# Antibody Fv designs against the addiction module toxin RelE from Cyclobacteriaceae

Target: MKVNVQLSKEAENDVLESFRWYESAKKGLGDEFLERLDFALNVIGENPVAYSFRYKKLVRAYPMNQFPFLILYIVKEGFVDVISIFHTSQNPKVWKKRI

Starting Fv (heavy chain HC and light chain LC, each numbered sequentially): VH: DVQLQESGPSLVKPSQTLSLTCSVTGDSINSGSWSWIRKFPGNRLEYMGYVYKDILKFYNPSLKSRISITRDTSKNQYYLDLNSVTTEDTATYYCANRSGIYWGQGTLVTVSA VL: DIVLTQSPATLSVTPGNSVSLSCRASQSVGDDLHWYQQKSHESPRLLIKAASTLMSGIPSRFSGSGSGTDFTLSINSVETEDFGMYFCQQDHGGRITFGGGTKLEIK

Modelled complex:
């Protein structure tokens, strides 16, 4: 059964900021980022527990293809809570404070 | 061919929520990004926002606390909700795809006591 | 936000003459500048995308030029169907704003 995947408010802002950055760097690259993100969110929804814990057996990480991002999420009752769309060059404190 | 059509009330009272529907035919709303634009009296255009699926939403900062754009893929429709309207929100409202190739006809909404 | 300033606000022209409409951005938008026409009681119509790319079905008397902060829409030999409003729009970095418009009217 496919689980509902929801982006937190902070994760929504992460998506918008990353999209804007890629569109400023190269026209159409932000759209490619969104397509890969959408694919990854669907894969997570199909089997949320298939991906390893990154932090305290609570936060799981899905590595995006083609983009240097981790999708960081928590499996909750009845849905997946995506807490961050995290660029791997950033400080992990960015998302750890969202728990 | 792709067609967009706005629907909703033509008159809304101040402080209420303005709610509009865009019906899309000839393409899926999952195929791209979809937007709302309005034209004020005096011919000024304002880009209100756009959405891509359930993962990207852009709202004009001047409207951020009042605007919501949502979708219903089973009906192939997307929606505008604008809260707490005033007479300054009187405008012709358009739905369009983000690239600006396809536009609805526009619908005049008047905000008046 | 990126402010687009269009000039002149109104441009009166006799059919057959040529005109140029200006759009200036408050910061560089690269080539992410687009031109729309809107006639009375019609929806906006995309004429030029990406500063200079003429859209399919738009007459060749329309052309666009510029990059960065300064952009021009040119209409060679204005026809009576060309009168109306013209707007520039930028979408640089996924943020979208319109210019204030230029009204093209018969002299």
């Amino acid at each position: 059964m496919k689980v509902n995947v929801q982006l937190s408010k902070e994760a929504e802002n992460d998506v918008l900021e990353s999209f804007r950055w890629y569109e400023s760097a190269k026209k159409g690259l932000g759209d490619e980022f969104l397509e890969r993100l959408d694919f990854a969110l669907n894969v997570i929804g199909e089997n949320p527990v298939a991906y390893s814990f990154r932090y305290k057996k609570l936060v799981r990480a899905y590595p995006m293809n083609q983009f240097p991002f981790l999708i960081l999420y928590i499996v909750k009752e009845g849905f997946v809570d995506v807490i961050s769309i995290f660029h791997t060059s950033q400080n992990p404190k960015v998302w750890k404070k969202r728990i | 061919d792709v067609q967009l059509q706005e629907s909703g009330p033509s008159l809304v009272k101040p402080s209420q929520t303005l709610s509009l529907t865009c019906s899309v035919t000839g393409d899926s709303i999952n195929s791209g990004s979809w937007s709302w634009i309005r034209k004020f009296p005096g011919n000024r255009l304002e880009y209100m926002g756009y959405v891509y699926k359930d993962i990207l939403k852009f709202y004009n900062p001047s409207l951020k606390s009042r605007i919501s754009i949502t979708r219903d893929t089973s009906k192939n429709q997307y929606y505008l909700d604008l809260n707490s309207v005033t007479t300054e929100d009187t405008a012709t409202y358009y739905c369009a795809n983000r690239s600006g190739i396809y536009w609805g006809q526009g619908t005049l909404v008047t905000v008046s006591a | 936000d990126i402010v687009l300033t269009q000039s002149p606000a109104t441009l009166s022209v006799t059919p057959g003459n040529s005109v140029s409409l200006s759009c200036r951005a408050s910061q560089s938008v690269g080539d992410d500048l687009h031109w729309y026409q809107q006639k009375s009681h019609e929806s906006p119509r995309l004429l030029i995308k990406a500063a200079s790319t003429l859209m399919s079905g738009i007459p060749s008397r329309f052309s666009g030029s510029g990059s960065g902060t300064d952009f021009t829409l040119s209409i060679n030999s204005v026809e009576t169907e060309d009168f109306g409003m013209y707007f520039c729009q930028q979408d640089h970095g996924g943020r979208i704003t319109f210019g204030g418009g230029t009204k093209l009217e018969i002299k």

All structures and binding effects here are computed predictions, not measurements.

## Design 1: HC Tyr52Leu

HC Tyr52, in CDR-H2, rests against target Leu34. Replacing it with leucine appears highly detrimental to predicted binding. The leucine reaches target Phe19 as well as Leu34, but the pose shifts and HC Lys53 loses its salt bridge to target Asp38. The aromatic ring probably helps seat the loop.

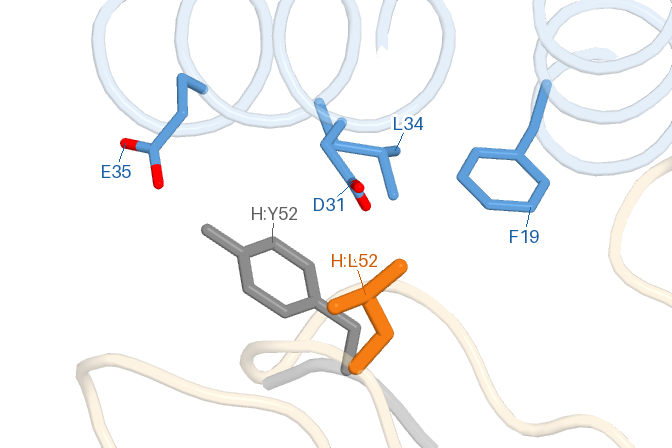
HC Tyr52Leu near target Phe19 and Leu34, with the old side chain gray, the new one orange and target residues blue. Throughout, dashed lines are the polar contacts of just the one model drawn; the text goes by what most predictions agree on, which may be fewer bonds.

## Design 2: LC Gly93Arg

LC Gly93, in CDR-L3, grazes target Arg20, Glu23 and Ser24. The arginine variant's predicted binding is weaker than the parent's. It leans on Ser24 without pairing with Glu23, so it may simply be too bulky here.

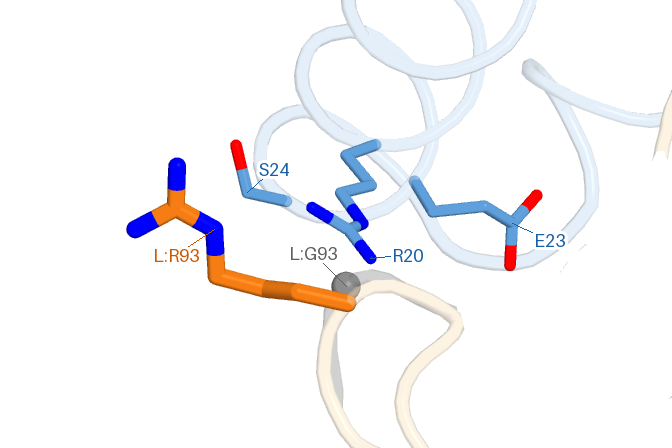
LC Gly93Arg beside target Arg20, Glu23 and Ser24.

## Design 3: HC Leu56Ile/LC Arg95Gln

HC Leu56 covers a hydrophobic patch of target Val15, Leu16, Phe19 and Leu34, while LC Arg95 lies against the like-charged target Arg20. Once both changes are introduced, the modelled interaction weakens sharply. Ile56 keeps the same partners, Gln95 hardly reaches Arg20, and HC Ile55 loses target Leu37. This design alone cannot separate the two effects.

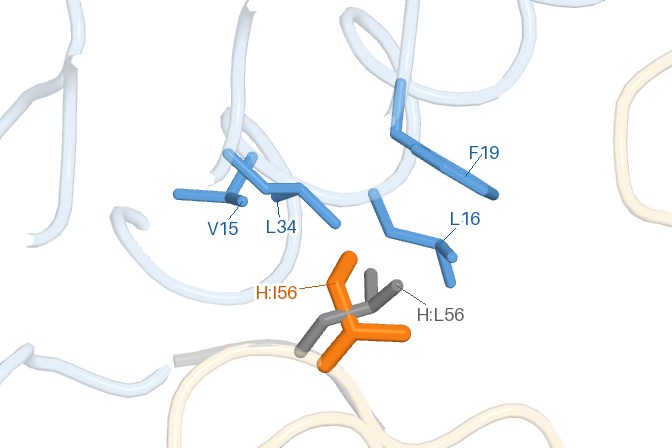
HC Leu56Ile against target Val15, Leu16, Phe19 and Leu34.

## Design 4: LC His92Phe/Arg95Glu

LC His92 only brushes target Ser24, and LC Arg95 faces target Arg20. Changing them together appears beneficial to predicted binding, and this becomes the parent. Phe92 packs against Ser24, while Glu95 turns a likely repulsion into a salt bridge with Arg20. Either or both could explain the gain.

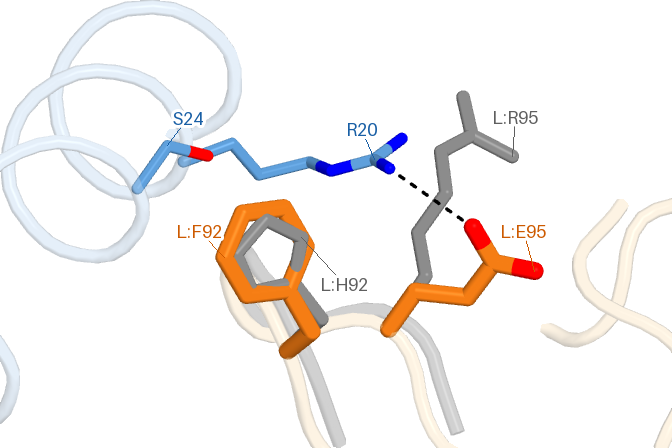
LC His92Phe/Arg95Glu with target Arg20 and Ser24.

## Design 5: HC Leu56Val/LC Gly93Ser

In this parent, HC Leu56 contacts target Leu16, Phe19 and Leu34, and LC Gly93 skims target Arg20, Glu23 and Ser24. The double variant's computed binding is far weaker than the parent's. No reliable pose emerges, so there are no contacts to interpret, though valine may be too short to fill the patch.

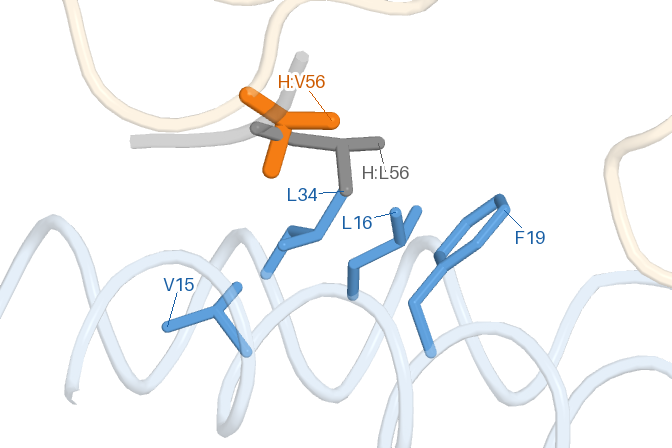
HC Leu56Val with target Val15, Leu16, Phe19 and Leu34.

## Design 6: HC Phe58Ala

HC Phe58, in CDR-H2, sits against target Leu16. Once it is trimmed to alanine, the predicted interaction strengthens, and the change is carried forward. Ala58 makes only glancing contact with target Leu16 and Arg20. HC Lys57 gains a salt bridge to target Glu12, while LC Glu95 loses its bridge to Arg20. Removing the ring may let the loop settle more comfortably.

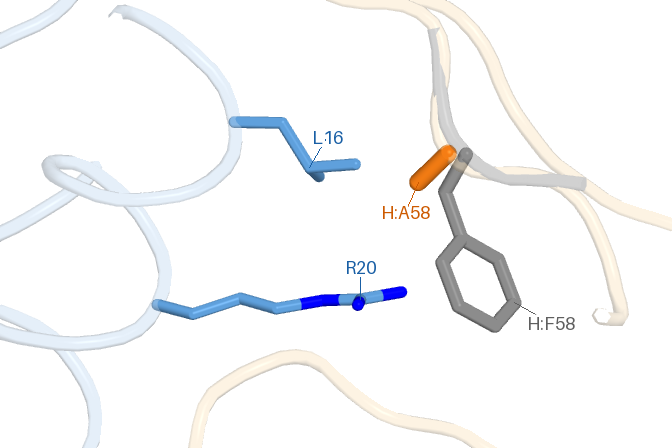
HC Phe58Ala near target Leu16 and Arg20.

## Design 7: HC Ile55Arg

HC Ile55 nestles against target Leu34, Leu37 and Asp38. Arginine here appears strongly detrimental to predicted binding. It pairs with Asp38 and reaches target Leu41, but gives up Leu34 and Leu37, and the HC Lys57 bridge disappears. The new charge pair probably cannot replace snug hydrophobic packing.

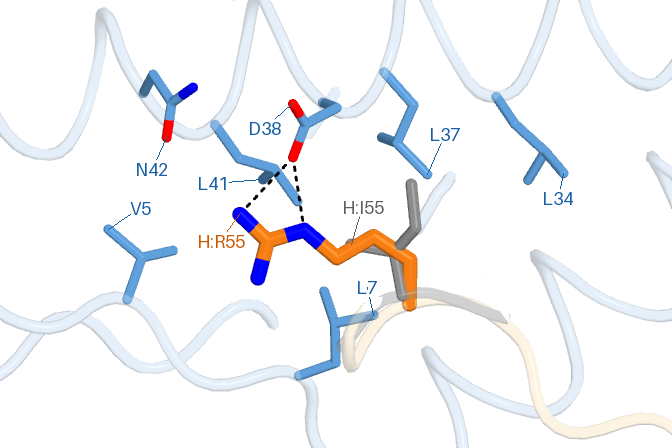
HC Ile55Arg among target Leu34, Leu37, Asp38 and Leu41.

## Design 8: HC Lys57Gln

HC Lys57 forms a salt bridge with target Glu12. The glutamine variant's predicted binding is on par with that of the parent, which is kept. Gln57 just grazes target Glu12 and Leu16. The bridge therefore seems dispensable, and is unlikely to explain the gain from HC Phe58Ala.

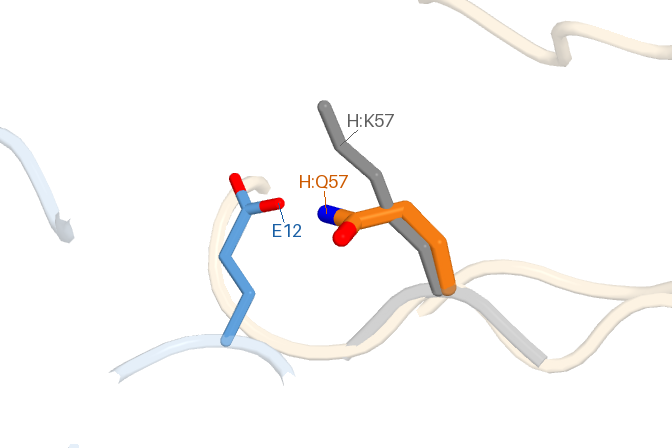
HC Lys57Gln next to target Glu12.

## Design 9: LC Gly93Leu

LC Gly93 lies lightly against target Arg20, Glu23 and Ser24. Once leucine is introduced, the modelled interaction weakens. It packs against Glu23 and Ser24, but LC Phe92 comes off Ser24, and salt bridges break between HC Arg98 and target Asp31 and between LC Asp91 and target Lys27. As with arginine, bulk seems to be the problem.

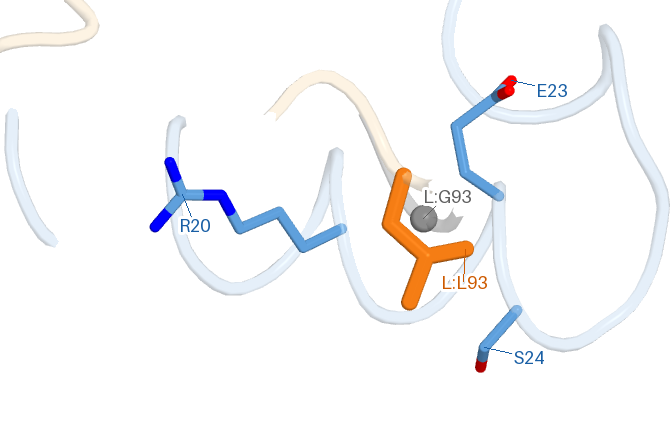
LC Gly93Leu beside target Arg20, Glu23 and Ser24.

## Design 10: HC Ile55Val/Leu56Lys

Between them, HC Ile55 and Leu56 cover target Leu16, Phe19, Leu34, Leu37 and Asp38. This pair of changes appears severely detrimental to predicted binding, and the complex cannot be modelled with confidence. Burying lysine in a hydrophobic patch is a plausible cause, but the shorter valine could contribute.

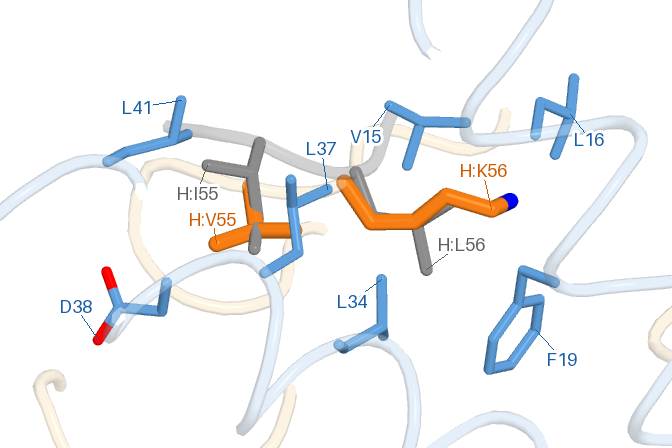
HC Ile55Val/Leu56Lys laid onto the parent's pose, near target Leu16, Phe19, Leu34 and Leu37.

## Design 11: LC Gly94Leu

LC Gly94 has only faint contact with target Phe19 and Glu23. The leucine variant's computed binding is much weaker than the parent's. Although it reaches target Leu16 and Phe19, LC Phe92 loses target Ser24. CDR-L3 may need glycine's small size or backbone freedom here.

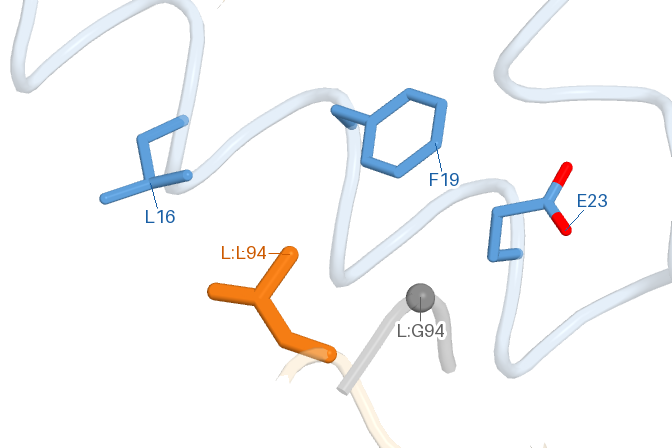
LC Gly94Leu near target Leu16, Phe19 and Glu23.

## Design 12: HC Tyr50Met/Ile55Leu

HC Tyr50 brushes target Phe19, and HC Ile55 contacts target Leu34, Leu37 and Asp38. Once both are changed, the predicted interaction weakens. Met50 packs against Phe19, and LC Glu95 regains its bridge as HC Lys57 loses its own, but Leu55 retains only Asp38. The lost hydrophobic contacts may matter, though neither change is isolated.

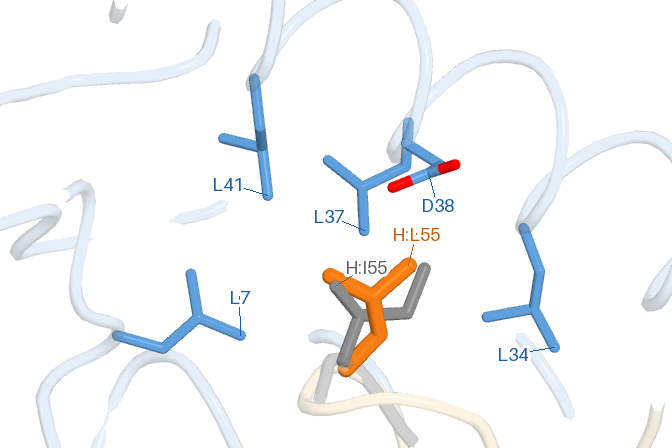
HC Ile55Leu with target Leu34, Leu37 and Asp38.

## Design 13: HC Ala58Glu/LC Phe92Lys

HC Ala58 skims target Leu16 and Arg20, while LC Phe92 rests on target Ser24. The combination appears very detrimental to predicted binding. Glu58 forms a salt bridge with Arg20, but Lys92 scarcely meets Ser24 and the HC Lys57 bridge goes. Renewed bulk at HC 58, loss of the LC 92 ring, or both could be responsible.

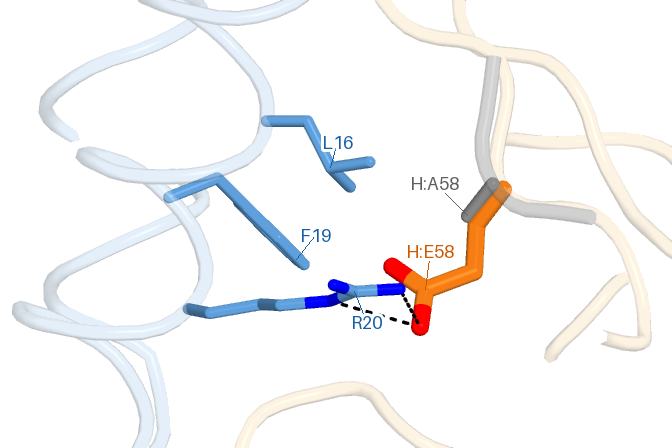
HC Ala58Glu near target Leu16, Phe19 and Arg20.

## Design 14: HC Tyr52Arg

HC Tyr52 lies against target Leu34. The arginine variant's modelled binding is weaker than the parent's. It keeps Leu34 and adds a salt bridge to target Glu35, yet HC Ile55 slips off target Leu37. As with leucine, a side chain lacking the ring seems to support the loop less well.

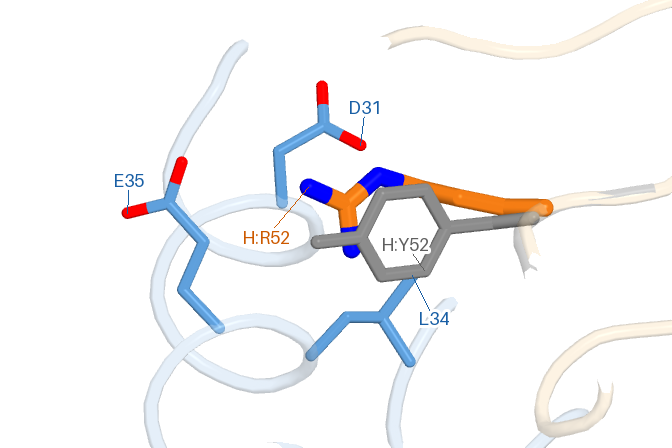
HC Tyr52Arg with target Asp31, Leu34 and Glu35.

## Design 15: LC Gly93Ser

LC Gly93 sits at the edge of target Arg20, Glu23 and Ser24. Once serine alone is introduced, the predicted interaction persists essentially unaltered, and the parent stays. Ser93 fits against Ser24, suggesting room for a small side chain. This points to HC Leu56Val as the likelier problem in design 5, although the parents differ.

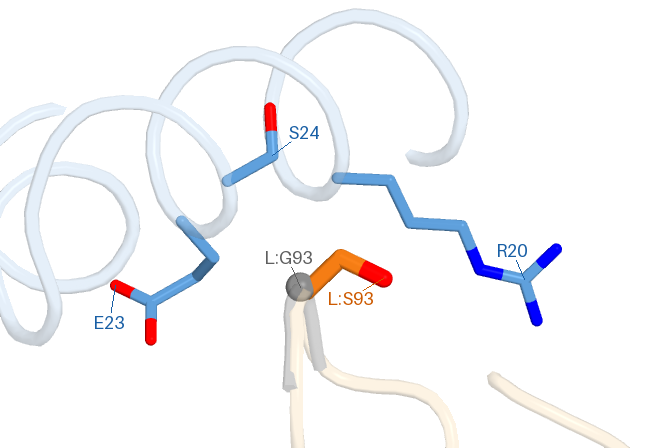
LC Gly93Ser beside target Arg20, Glu23 and Ser24.

## Design 16: HC Tyr50Val

HC Tyr50 makes only slight contact with target Phe19. Valine here appears highly detrimental to predicted binding. It has no consistent target contact, HC Ile55 loses target Leu34, and the HC Lys57 bridge opens. Tyrosine may act mainly as a brace for CDR-H2.

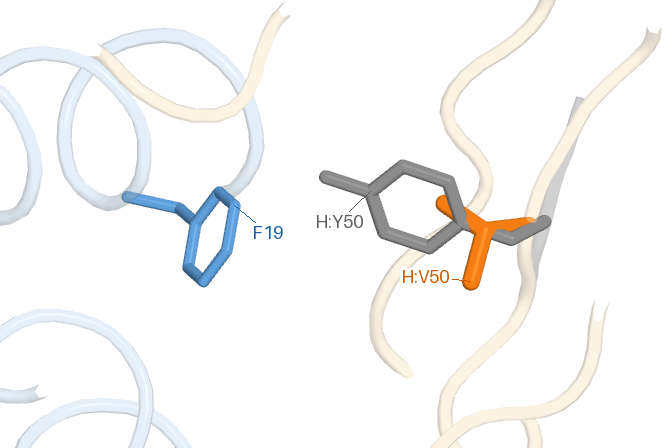
HC Tyr50Val near target Phe19.

## Design 17: HC Leu56Ile

HC Leu56 packs against target Leu16, Phe19 and Leu34. With isoleucine as the only change, computed binding is far weaker than the parent's. Ile56 keeps those partners and adds target Val15, but HC Ile55 loses Leu34 and the HC Lys57 bridge breaks. Branching next to the backbone, shared by valine, may distort the loop. This change could also account for design 3.

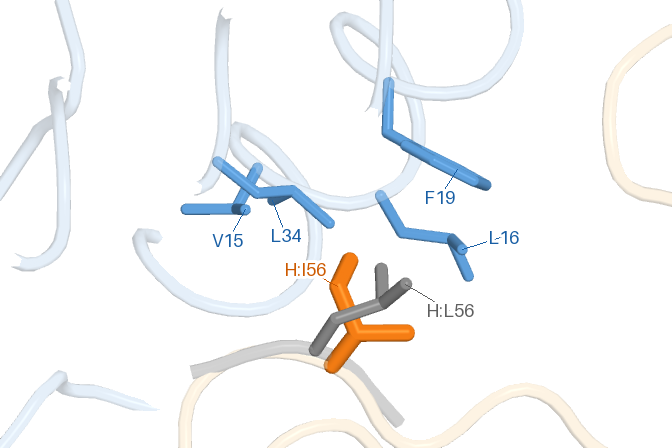
HC Leu56Ile against target Val15, Leu16, Phe19 and Leu34.

## What the predictions favor

The best design is design 6, which combines HC Phe58Ala with LC His92Phe/Arg95Glu. Its interface is confidently modelled, and its predicted binding is far stronger than that of the starting Fv.

Final Fv: VH: DVQLQESGPSLVKPSQTLSLTCSVTGDSINSGSWSWIRKFPGNRLEYMGYVYKDILKAYNPSLKSRISITRDTSKNQYYLDLNSVTTEDTATYYCANRSGIYWGQGTLVTVSA VL: DIVLTQSPATLSVTPGNSVSLSCRASQSVGDDLHWYQQKSHESPRLLIKAASTLMSGIPSRFSGSGSGTDFTLSINSVETEDFGMYFCQQDFGGEITFGGGTKLEIK

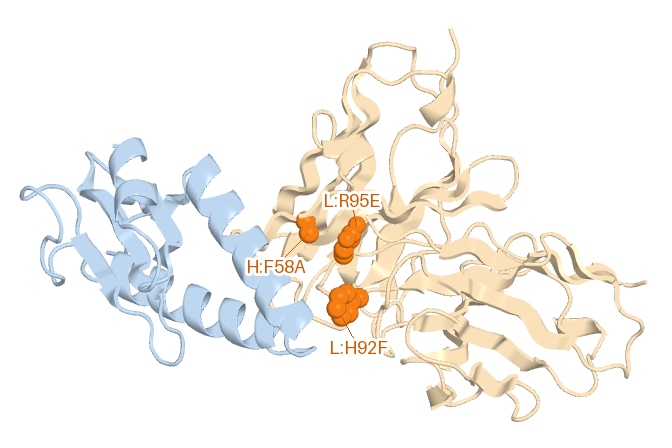
The final complex, with the target pale blue, the binder pale orange and side chains that differ from the start as orange spheres.

The predictions favor a precise hydrophobic fit of CDR-H2 against target Leu16, Phe19, Leu34 and Leu37. That means leucine at HC 56, isoleucine at HC 55 and tyrosine at HC 52, with tyrosine at HC 50 as likely support and a small residue at HC 58.

Around this core, the model pairs HC Lys53 with target Asp38, HC Arg98 with target Asp31, and LC Asp32 and Asp91 with target Lys27. HC 57 accepts lysine or glutamine. In CDR-L3, the predictions favor glycine or serine at LC 93 and glycine at LC 94. LC Phe92 and Glu95 are favored as a pair, although Glu95's bridge to target Arg20 is absent from the final model.

Avoid bulk at LC 93 and 94, and even conservative swaps at HC 56. Be wary of trading core packing for a salt bridge: arginine at HC 52 or 55 finds an acidic partner and still lowers predicted binding.